# Fitting an antibody to a fungal nucleic acid-binding protein

How does one antibody grip a surface that is both greasy and charged? This site, on a nucleic acid-binding protein from Agaricomycetes, mixes leucine, isoleucine and threonine on its strands with acidic, basic and aromatic side chains on a helix. A binder has to cover the nonpolar parts while compensating polar groups for the water they lose.

Target sequence: MPPMILQGIVTKSGFMRKTATVTVTRWVVHKITGKRIQRSRKFLVHDEQNKLRQDDLITIQNCPPVSAKKRFTLKHILKSPFAERELSRARFAEGNATPSTSASSGAQAA

Starting antibody Fv: VH: QVQLVQSGAEVKKPGSSVKVSCKASGGTSIFYQIHWVRQAPGQGLEWIGRIVPWVDLINYNQKFKGRATITADKSTSTAYMELSSLRSEDTAVYYCARIDLGSGPPGEYWGQGTLVTVSS VL: QIQLTQSPSSLSASVGDRVTITCSASSSVQLMYWYQQKPGKAPKAWIYYADLLDSGVPSRFSGSGSGTDYTLTISSLQPEDFATYYCQQRDSYPATFGGGTKVEIK

The predicted pose of the binder on its target:
């Protein structure tokens, strides 16, 4: 069975080592109509390297339970305001010039 | 190239409610946030709250909790902010701002503002 | 909640002057934002992430800082720079703005 992969936004980090709260959308069965619908839910997500920051756009993947409530791990960071700032600072330090363009167009997640 | 158009100015009596709309055009990404900010005459900017429609995540400034309601209609690309139990100190220009997480240029866009006047 | 204190609250300077505006946070901020607002207009995003200029912002503007202390600098003030400048943080909700710095040109 392929692992479940979900897209989400980091809503809380730094409160516990290697753990972030991520809000995702997922398909659930609507209790009245019986149809599959998308609903949001929060998960505790394992972040081995403590990389996640609030408002990061990420993908998460289910995994064997890391703890009683951690059944998801970080898969990919798709876009991160913090990483965009670090890229901007690297460009500024290298060029010694005021950045004049958005970091979003040049940002790359590691 | 994203444009935000807000609903028109309103004059309200104390104790009533106002609902301001914010419609986006030109956006291609579903990964966005809508923030609501107000500015009383001659004063600074005050953050009211935000919504992340694609995950139904909402945060409010505690000052407005219980009075402010932020919603979004993804099908029309429209966000709403409703403020109830209005008082004279709620007289302000109300702004919406959209933050896109797409791959393009800077993704922060502001609406033109909506003047809400609360007077007896 | 992280409070932002801008200094000065207002200033008046001549064309060509170097202007520095400060924003001090009550606790550490990683991503500071700056906005320019002219009278009767919506704020414009001006500087992202402490030091990245928004598209179309003149190179005479710069931002710097980390932790609790951030600055916006105009290297050679121009008449069109008359505006009020606000710092903002969104690292911790509720998001907060500084009180603003009104820049007037003599």

All structures and binding outcomes here are computed, not measured. HC and LC mark the antibody's heavy and light chains, each numbered sequentially. Every variant is compared with the baseline, the best design so far.

## LC Y to K at position 49

Problem: In the model, does Y to K at LC position 49 tighten or loosen the complex?

Solution: It loosens the modelled complex. In CDR-L2, the tyrosine rests against target P81 and R85 and hydrogen-bonds to E84. The lysine variant has no reliable pose, so the missing ring is only a plausible cause.

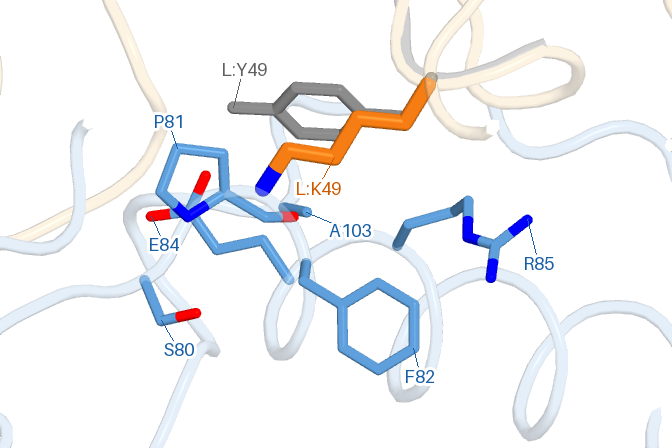
LC Y (gray) to K (orange) at position 49, overlaid on the baseline pose near target P81, E84 and R85 (blue). These views use one predicted model apiece and draw its polar contacts as dashes; the text counts only contacts that most of the models share.

## HC P to Q at position 105

Problem: Is P to Q at HC position 105 expected to hurt binding?

Solution: No, it is predicted to be essentially neutral. This CDR-H3 proline only grazes target S102, and glutamine finds no lasting contact. The baseline keeps proline.

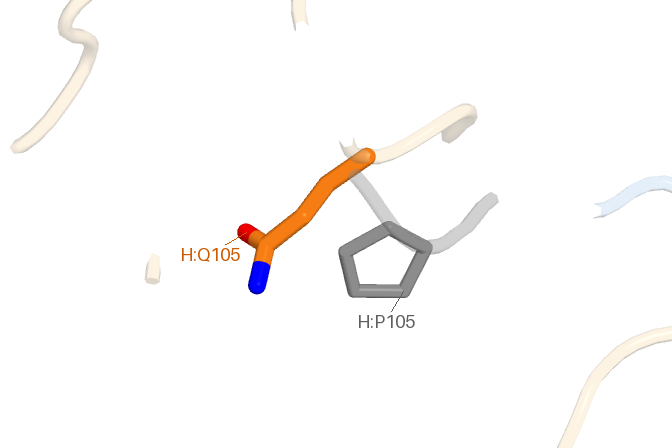
HC P to Q at position 105, with the old binder overlaid on the new pose and no target residue close enough to draw.

## HC W to F at position 54

Problem: Does the variant with W to F at HC position 54 lose predicted affinity?

Solution: No, it gains predicted affinity and becomes the baseline. The CDR-H2 tryptophan covers target G8, I9 and L57. Phenylalanine lies against G8 and L57 and adds a backbone hydrogen bond to target T25, while HC G104 gains one to target K79. The smaller ring may let the loops settle closer.

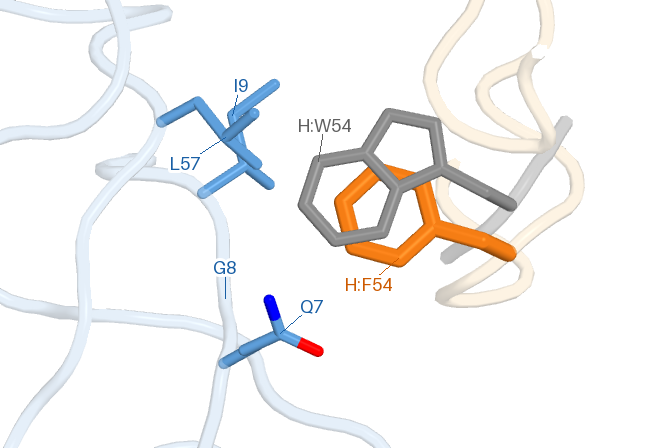
HC W to F at position 54, beside target G8, I9 and L57.

## HC V to W at position 52

Problem: After V to W at HC position 52, does the modelled antibody attach better?

Solution: No, it is predicted to attach far less well. Valine in CDR-H2 sits against target I9. With tryptophan the complex cannot be placed confidently, perhaps because the double ring lacks room.

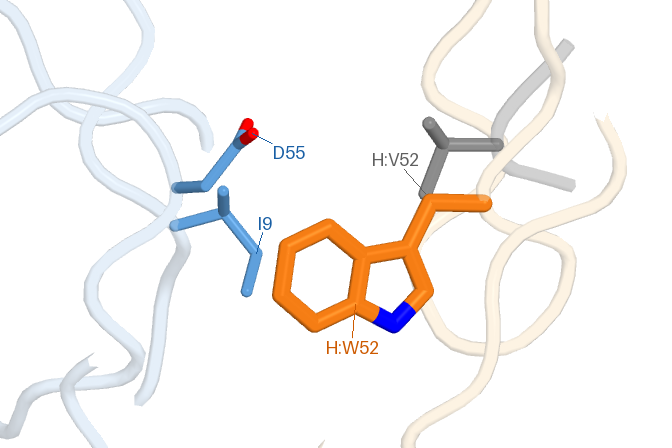
HC V to W at position 52, near target I9 and D55.

## HC V to Y at position 55

Problem: Does Y in place of V at HC position 55 tighten or loosen the computed complex?

Solution: The computed complex loosens. This CDR-H2 valine touches target T23 and V24 and makes a backbone hydrogen bond to S40. Tyrosine leaves the pose uncertain and may be too bulky.

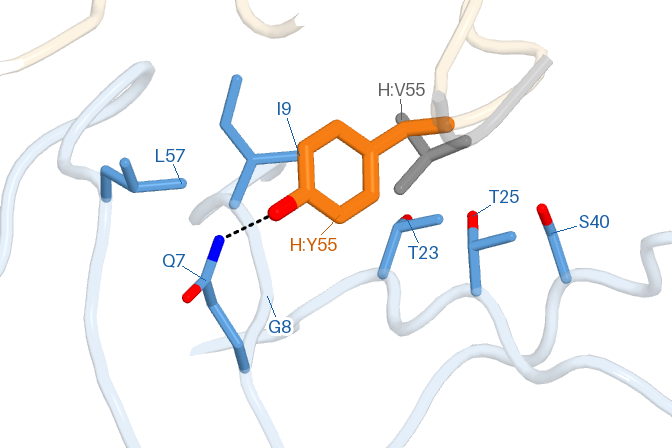
HC V to Y at position 55, near target T23, T25 and S40.

## HC L to F at position 57

Problem: Should we expect L to F at HC position 57 to harm binding?

Solution: No, predicted binding is about the same, and leucine stays. Both side chains reach from CDR-H2 to target T11, and phenylalanine also meets K42. The pose shifts: HC Q33 gains a hydrogen bond to target D55, but backbone bonds to target K79 and Q54 disappear. The gains and losses seem to cancel.

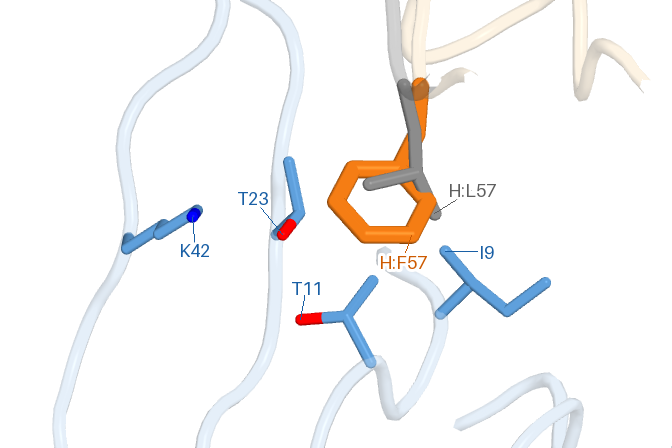
HC L to F at position 57, beside target T11 and K42.

## LC L to H at position 53

Problem: Does L to H at LC position 53 cost predicted affinity?

Solution: No, predicted affinity is preserved. Neither residue holds a steady target contact from this CDR-L2 position, which likely explains the indifference. The baseline is unchanged.

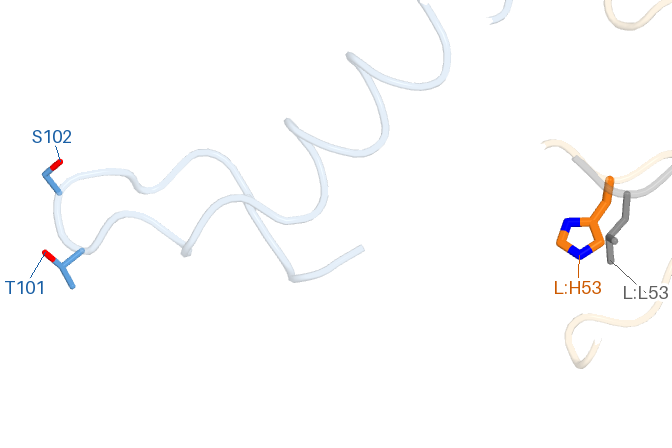
LC L to H at position 53, with target T101 and S102.

## HC G to D at position 104

Problem: With G to D at HC position 104, is the antibody predicted to attach better?

Solution: No, it attaches less well in the model. The CDR-H3 glycine makes a backbone hydrogen bond to target K79. Aspartate brings a negative charge close to target E84, and the two acids probably repel.

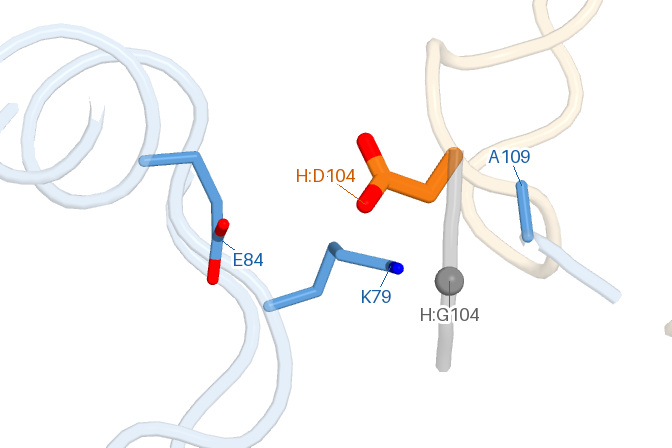
HC G to D at position 104, near target K79 and E84.

## HC V to S at position 55

Problem: Does V to S at HC position 55 make the modelled complex tighter or looser?

Solution: Much looser, the model predicts. Valine's fit against target T23 and V24 gives way to an unreliable pose. Since tyrosine also does poorly, this spot appears to need a compact, nonpolar side chain.

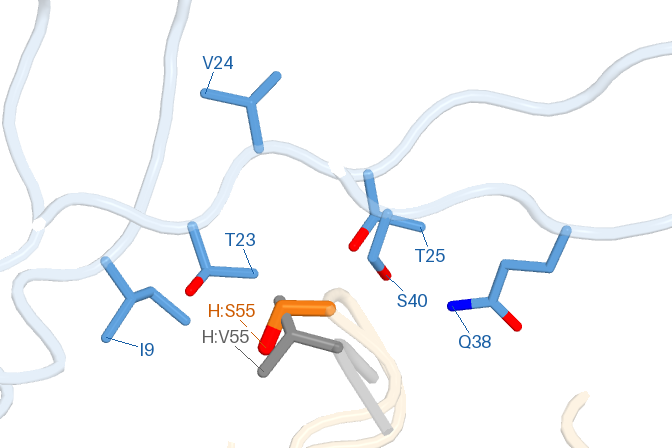
HC V to S at position 55, near target T23, V24 and S40.

## HC G to L at position 102

Problem: Would G to L at HC position 102 hurt predicted binding?

Solution: No, it is predicted to help, and it joins the baseline. Glycine merely brushes target K79, whereas leucine extends from CDR-H3 onto target L57 and L78. Burying these leucines together probably supplies the gain. The backbone hydrogen bond to target K79 also passes from HC G104 to HC S103.

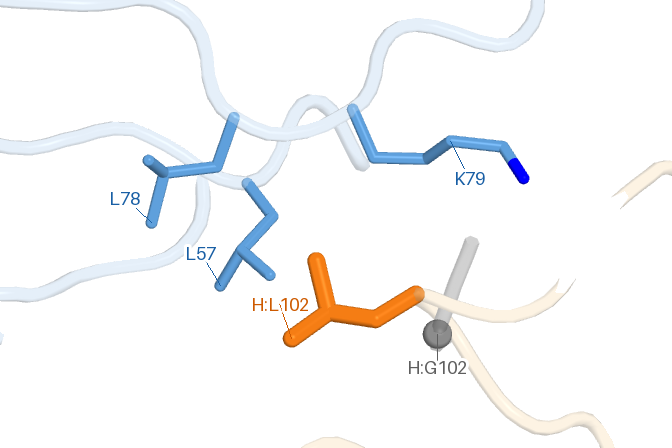
HC G to L at position 102, beside target L57, L78 and K79.

## HC L to W at position 102

Problem: Does the variant with L to W at HC position 102 lose computed affinity?

Solution: Yes, computed affinity falls sharply. Leucine touches both target L57 and L78, but tryptophan keeps only L57, and the pose moves. A large, rigid ring seems a poor match for this patch.

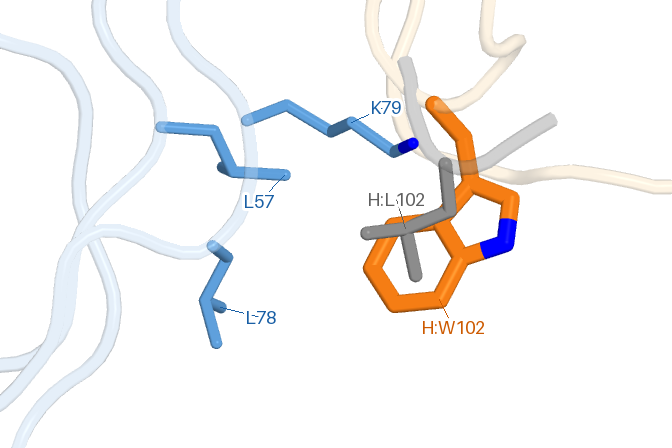
HC L to W at position 102, near target L57, L78 and K79.

## LC Y to E at position 49

Problem: After Y to E at LC position 49, does the modelled antibody hold on better?

Solution: No, its predicted hold is far weaker. Tyrosine lies along target P81, E84 and R85 and hydrogen-bonds to E84. Glutamate still touches R85 and makes a backbone bond to it, but loses P81 and puts a like charge beside E84, probably turning attraction into repulsion.

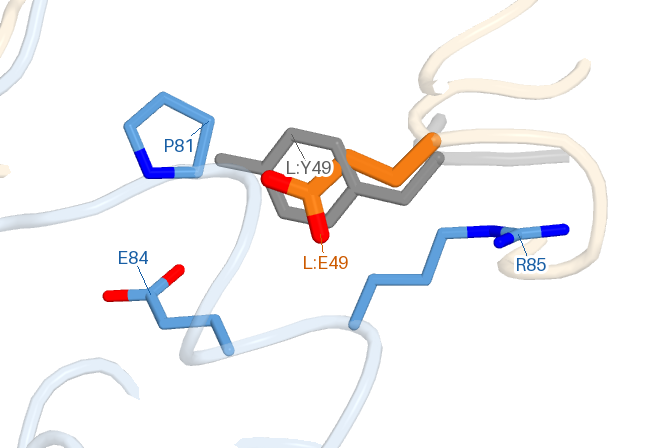
LC Y to E at position 49, beside target P81, E84 and R85.

## HC V to I at position 55

Problem: In the model, does V to I at HC position 55 tighten or loosen the complex?

Solution: It loosens the modelled complex. Isoleucine keeps valine's contacts with target T23 and V24 and adds I9, but the backbone hydrogen bond to target S40 goes. Even one extra carbon may crowd this spot.

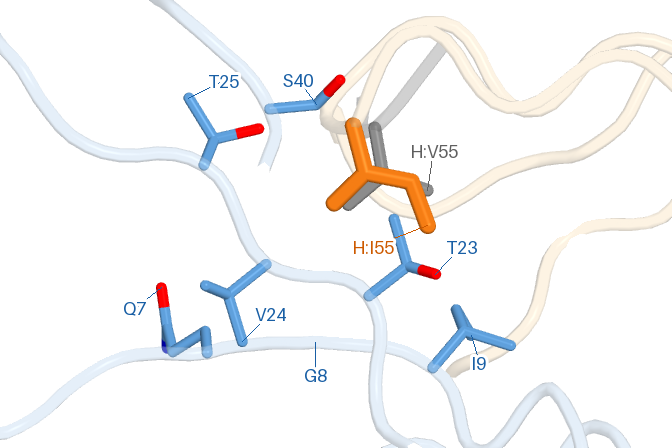
HC V to I at position 55, near target I9, T23, V24 and S40.

## LC D to Q at position 51

Problem: Is binding expected to suffer from D to Q at LC position 51?

Solution: No, predicted binding improves, and the change is carried forward. This CDR-L2 aspartate pairs with target R89 in the starting design but has no stable partner in the current baseline. Glutamine hydrogen-bonds to target R85 and the backbone of S88, and leans on F92. Its longer reach and an amide that both donates and accepts hydrogen bonds likely suit the helix. LC D91 also gains contact with target F82.

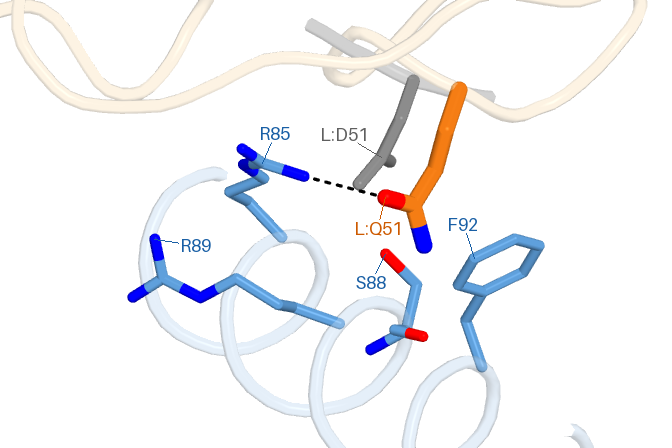
LC D to Q at position 51, with target R85, S88, R89 and F92.

## LC D to L at position 91

Problem: Does D to L at LC position 91 lower predicted affinity?

Solution: Yes, the predicted loss is large. In CDR-L3, leucine keeps aspartate's backbone hydrogen bond to target Q54 but loses its contact with F82. HC F54 also parts from target I9, and LC Q51 loses its bond to target R85, suggesting that the disturbance spreads.

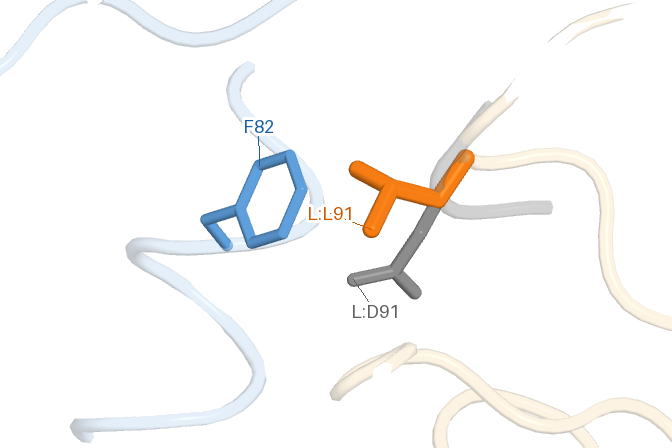
LC D to L at position 91, near target F82.

## LC Y to D at position 49

Problem: With Y to D at LC position 49, is the antibody expected to attach better?

Solution: No, predicted attachment is far poorer. Tyrosine engages target P81, E84 and R85, while aspartate yields no trustworthy pose. As with glutamate, trading the ring for an acid near E84 is the likely trouble.

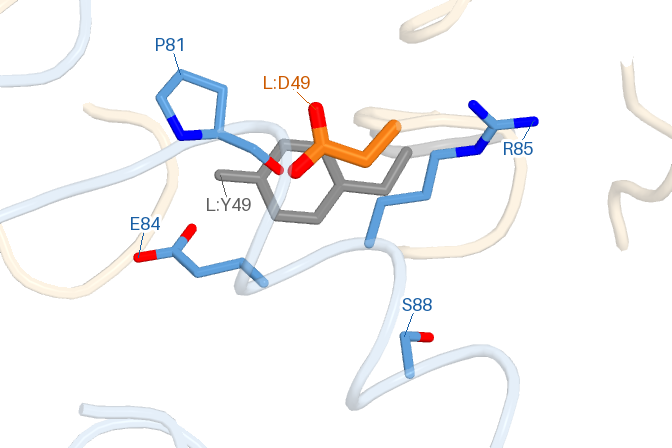
LC Y to D at position 49, near target P81, E84 and R85.

## HC L to W at position 102, alongside LC Q51

Problem: With LC Q51 now in the baseline, does L to W at HC position 102 tighten or loosen the modelled complex?

Solution: The modelled complex loosens. Like leucine, tryptophan here touches both target L57 and L78. However, HC F31 loses target Q7, HC F54 loses target G8, and LC Y49 loses target P81. Fitting the ring apparently costs contacts elsewhere.

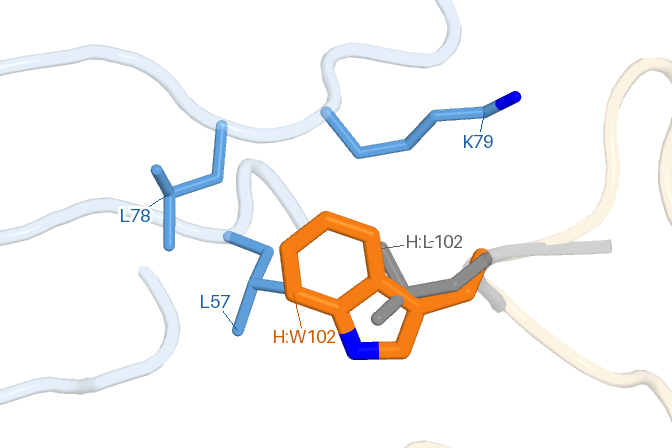
HC L to W at position 102, beside target L57, L78 and K79.

## LC L to R at position 52

Problem: Is L to R at LC position 52 predicted to hurt binding?

Solution: Yes, predicted binding suffers. The CDR-L2 leucine rests on target S88, which arginine only skims. LC R90 gains a backbone hydrogen bond to target Q54, but LC L31 leaves target F82, and LC Y49 and LC Q51 lose bonds to target R85. Added positive charge may sit poorly beside this arginine-bearing helix.

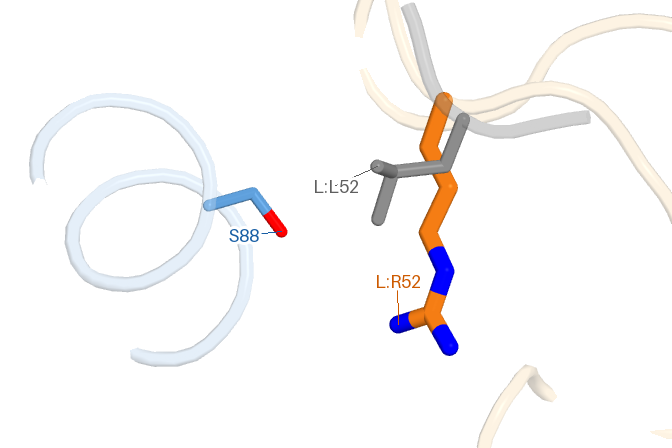
LC L to R at position 52, near target S88.

## The best design

The best design carries W to F at HC position 54, G to L at HC position 102 and D to Q at LC position 51. It is predicted to bind far better than the start, with a confidently modelled interface.

Final sequence: VH: QVQLVQSGAEVKKPGSSVKVSCKASGGTSIFYQIHWVRQAPGQGLEWIGRIVPFVDLINYNQKFKGRATITADKSTSTAYMELSSLRSEDTAVYYCARIDLLSGPPGEYWGQGTLVTVSS VL: QIQLTQSPSSLSASVGDRVTITCSASSSVQLMYWYQQKPGKAPKAWIYYAQLLDSGVPSRFSGSGSGTDYTLTISSLQPEDFATYYCQQRDSYPATFGGGTKVEIK

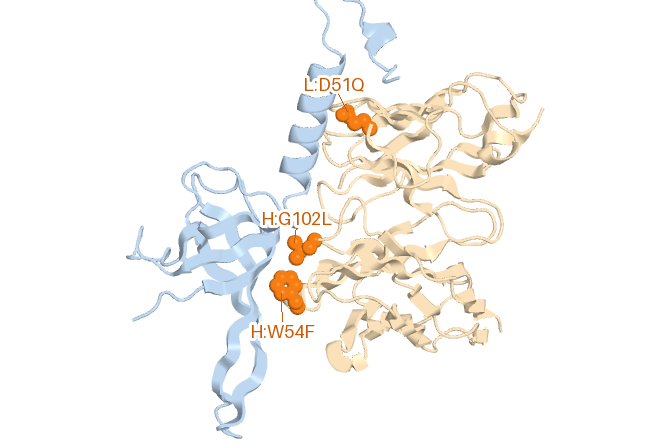
The final complex, with the target pale blue, the antibody pale orange and the changed side chains as orange spheres.

## What this target wants

On the target's strands, the predictions favor nonpolar side chains of closely matched size: phenylalanine at HC 54 over Q7, G8, I9 and L57, valines at HC 52 and HC 55 around I9, T23 and V24, and leucine at HC 102 across L57 and L78.

On the target's helix, they favor uncharged CDR-L2 side chains: tyrosine at LC 49 against P81, E84 and R85, glutamine at LC 51 reaching R85, S88 and F92, and leucine at LC 52 on S88. Aspartate is preferred to leucine at LC 91, by target Q54 and F82. HC R50 and LC Y93 give target D55 polar partners, though no variant tests them.

The predictions argue against tryptophan at HC 52, 54 or 102, larger or more polar residues at HC 55, charge at LC 49 and arginine at LC 52. They also disfavor placing an acid near target E84 from either chain.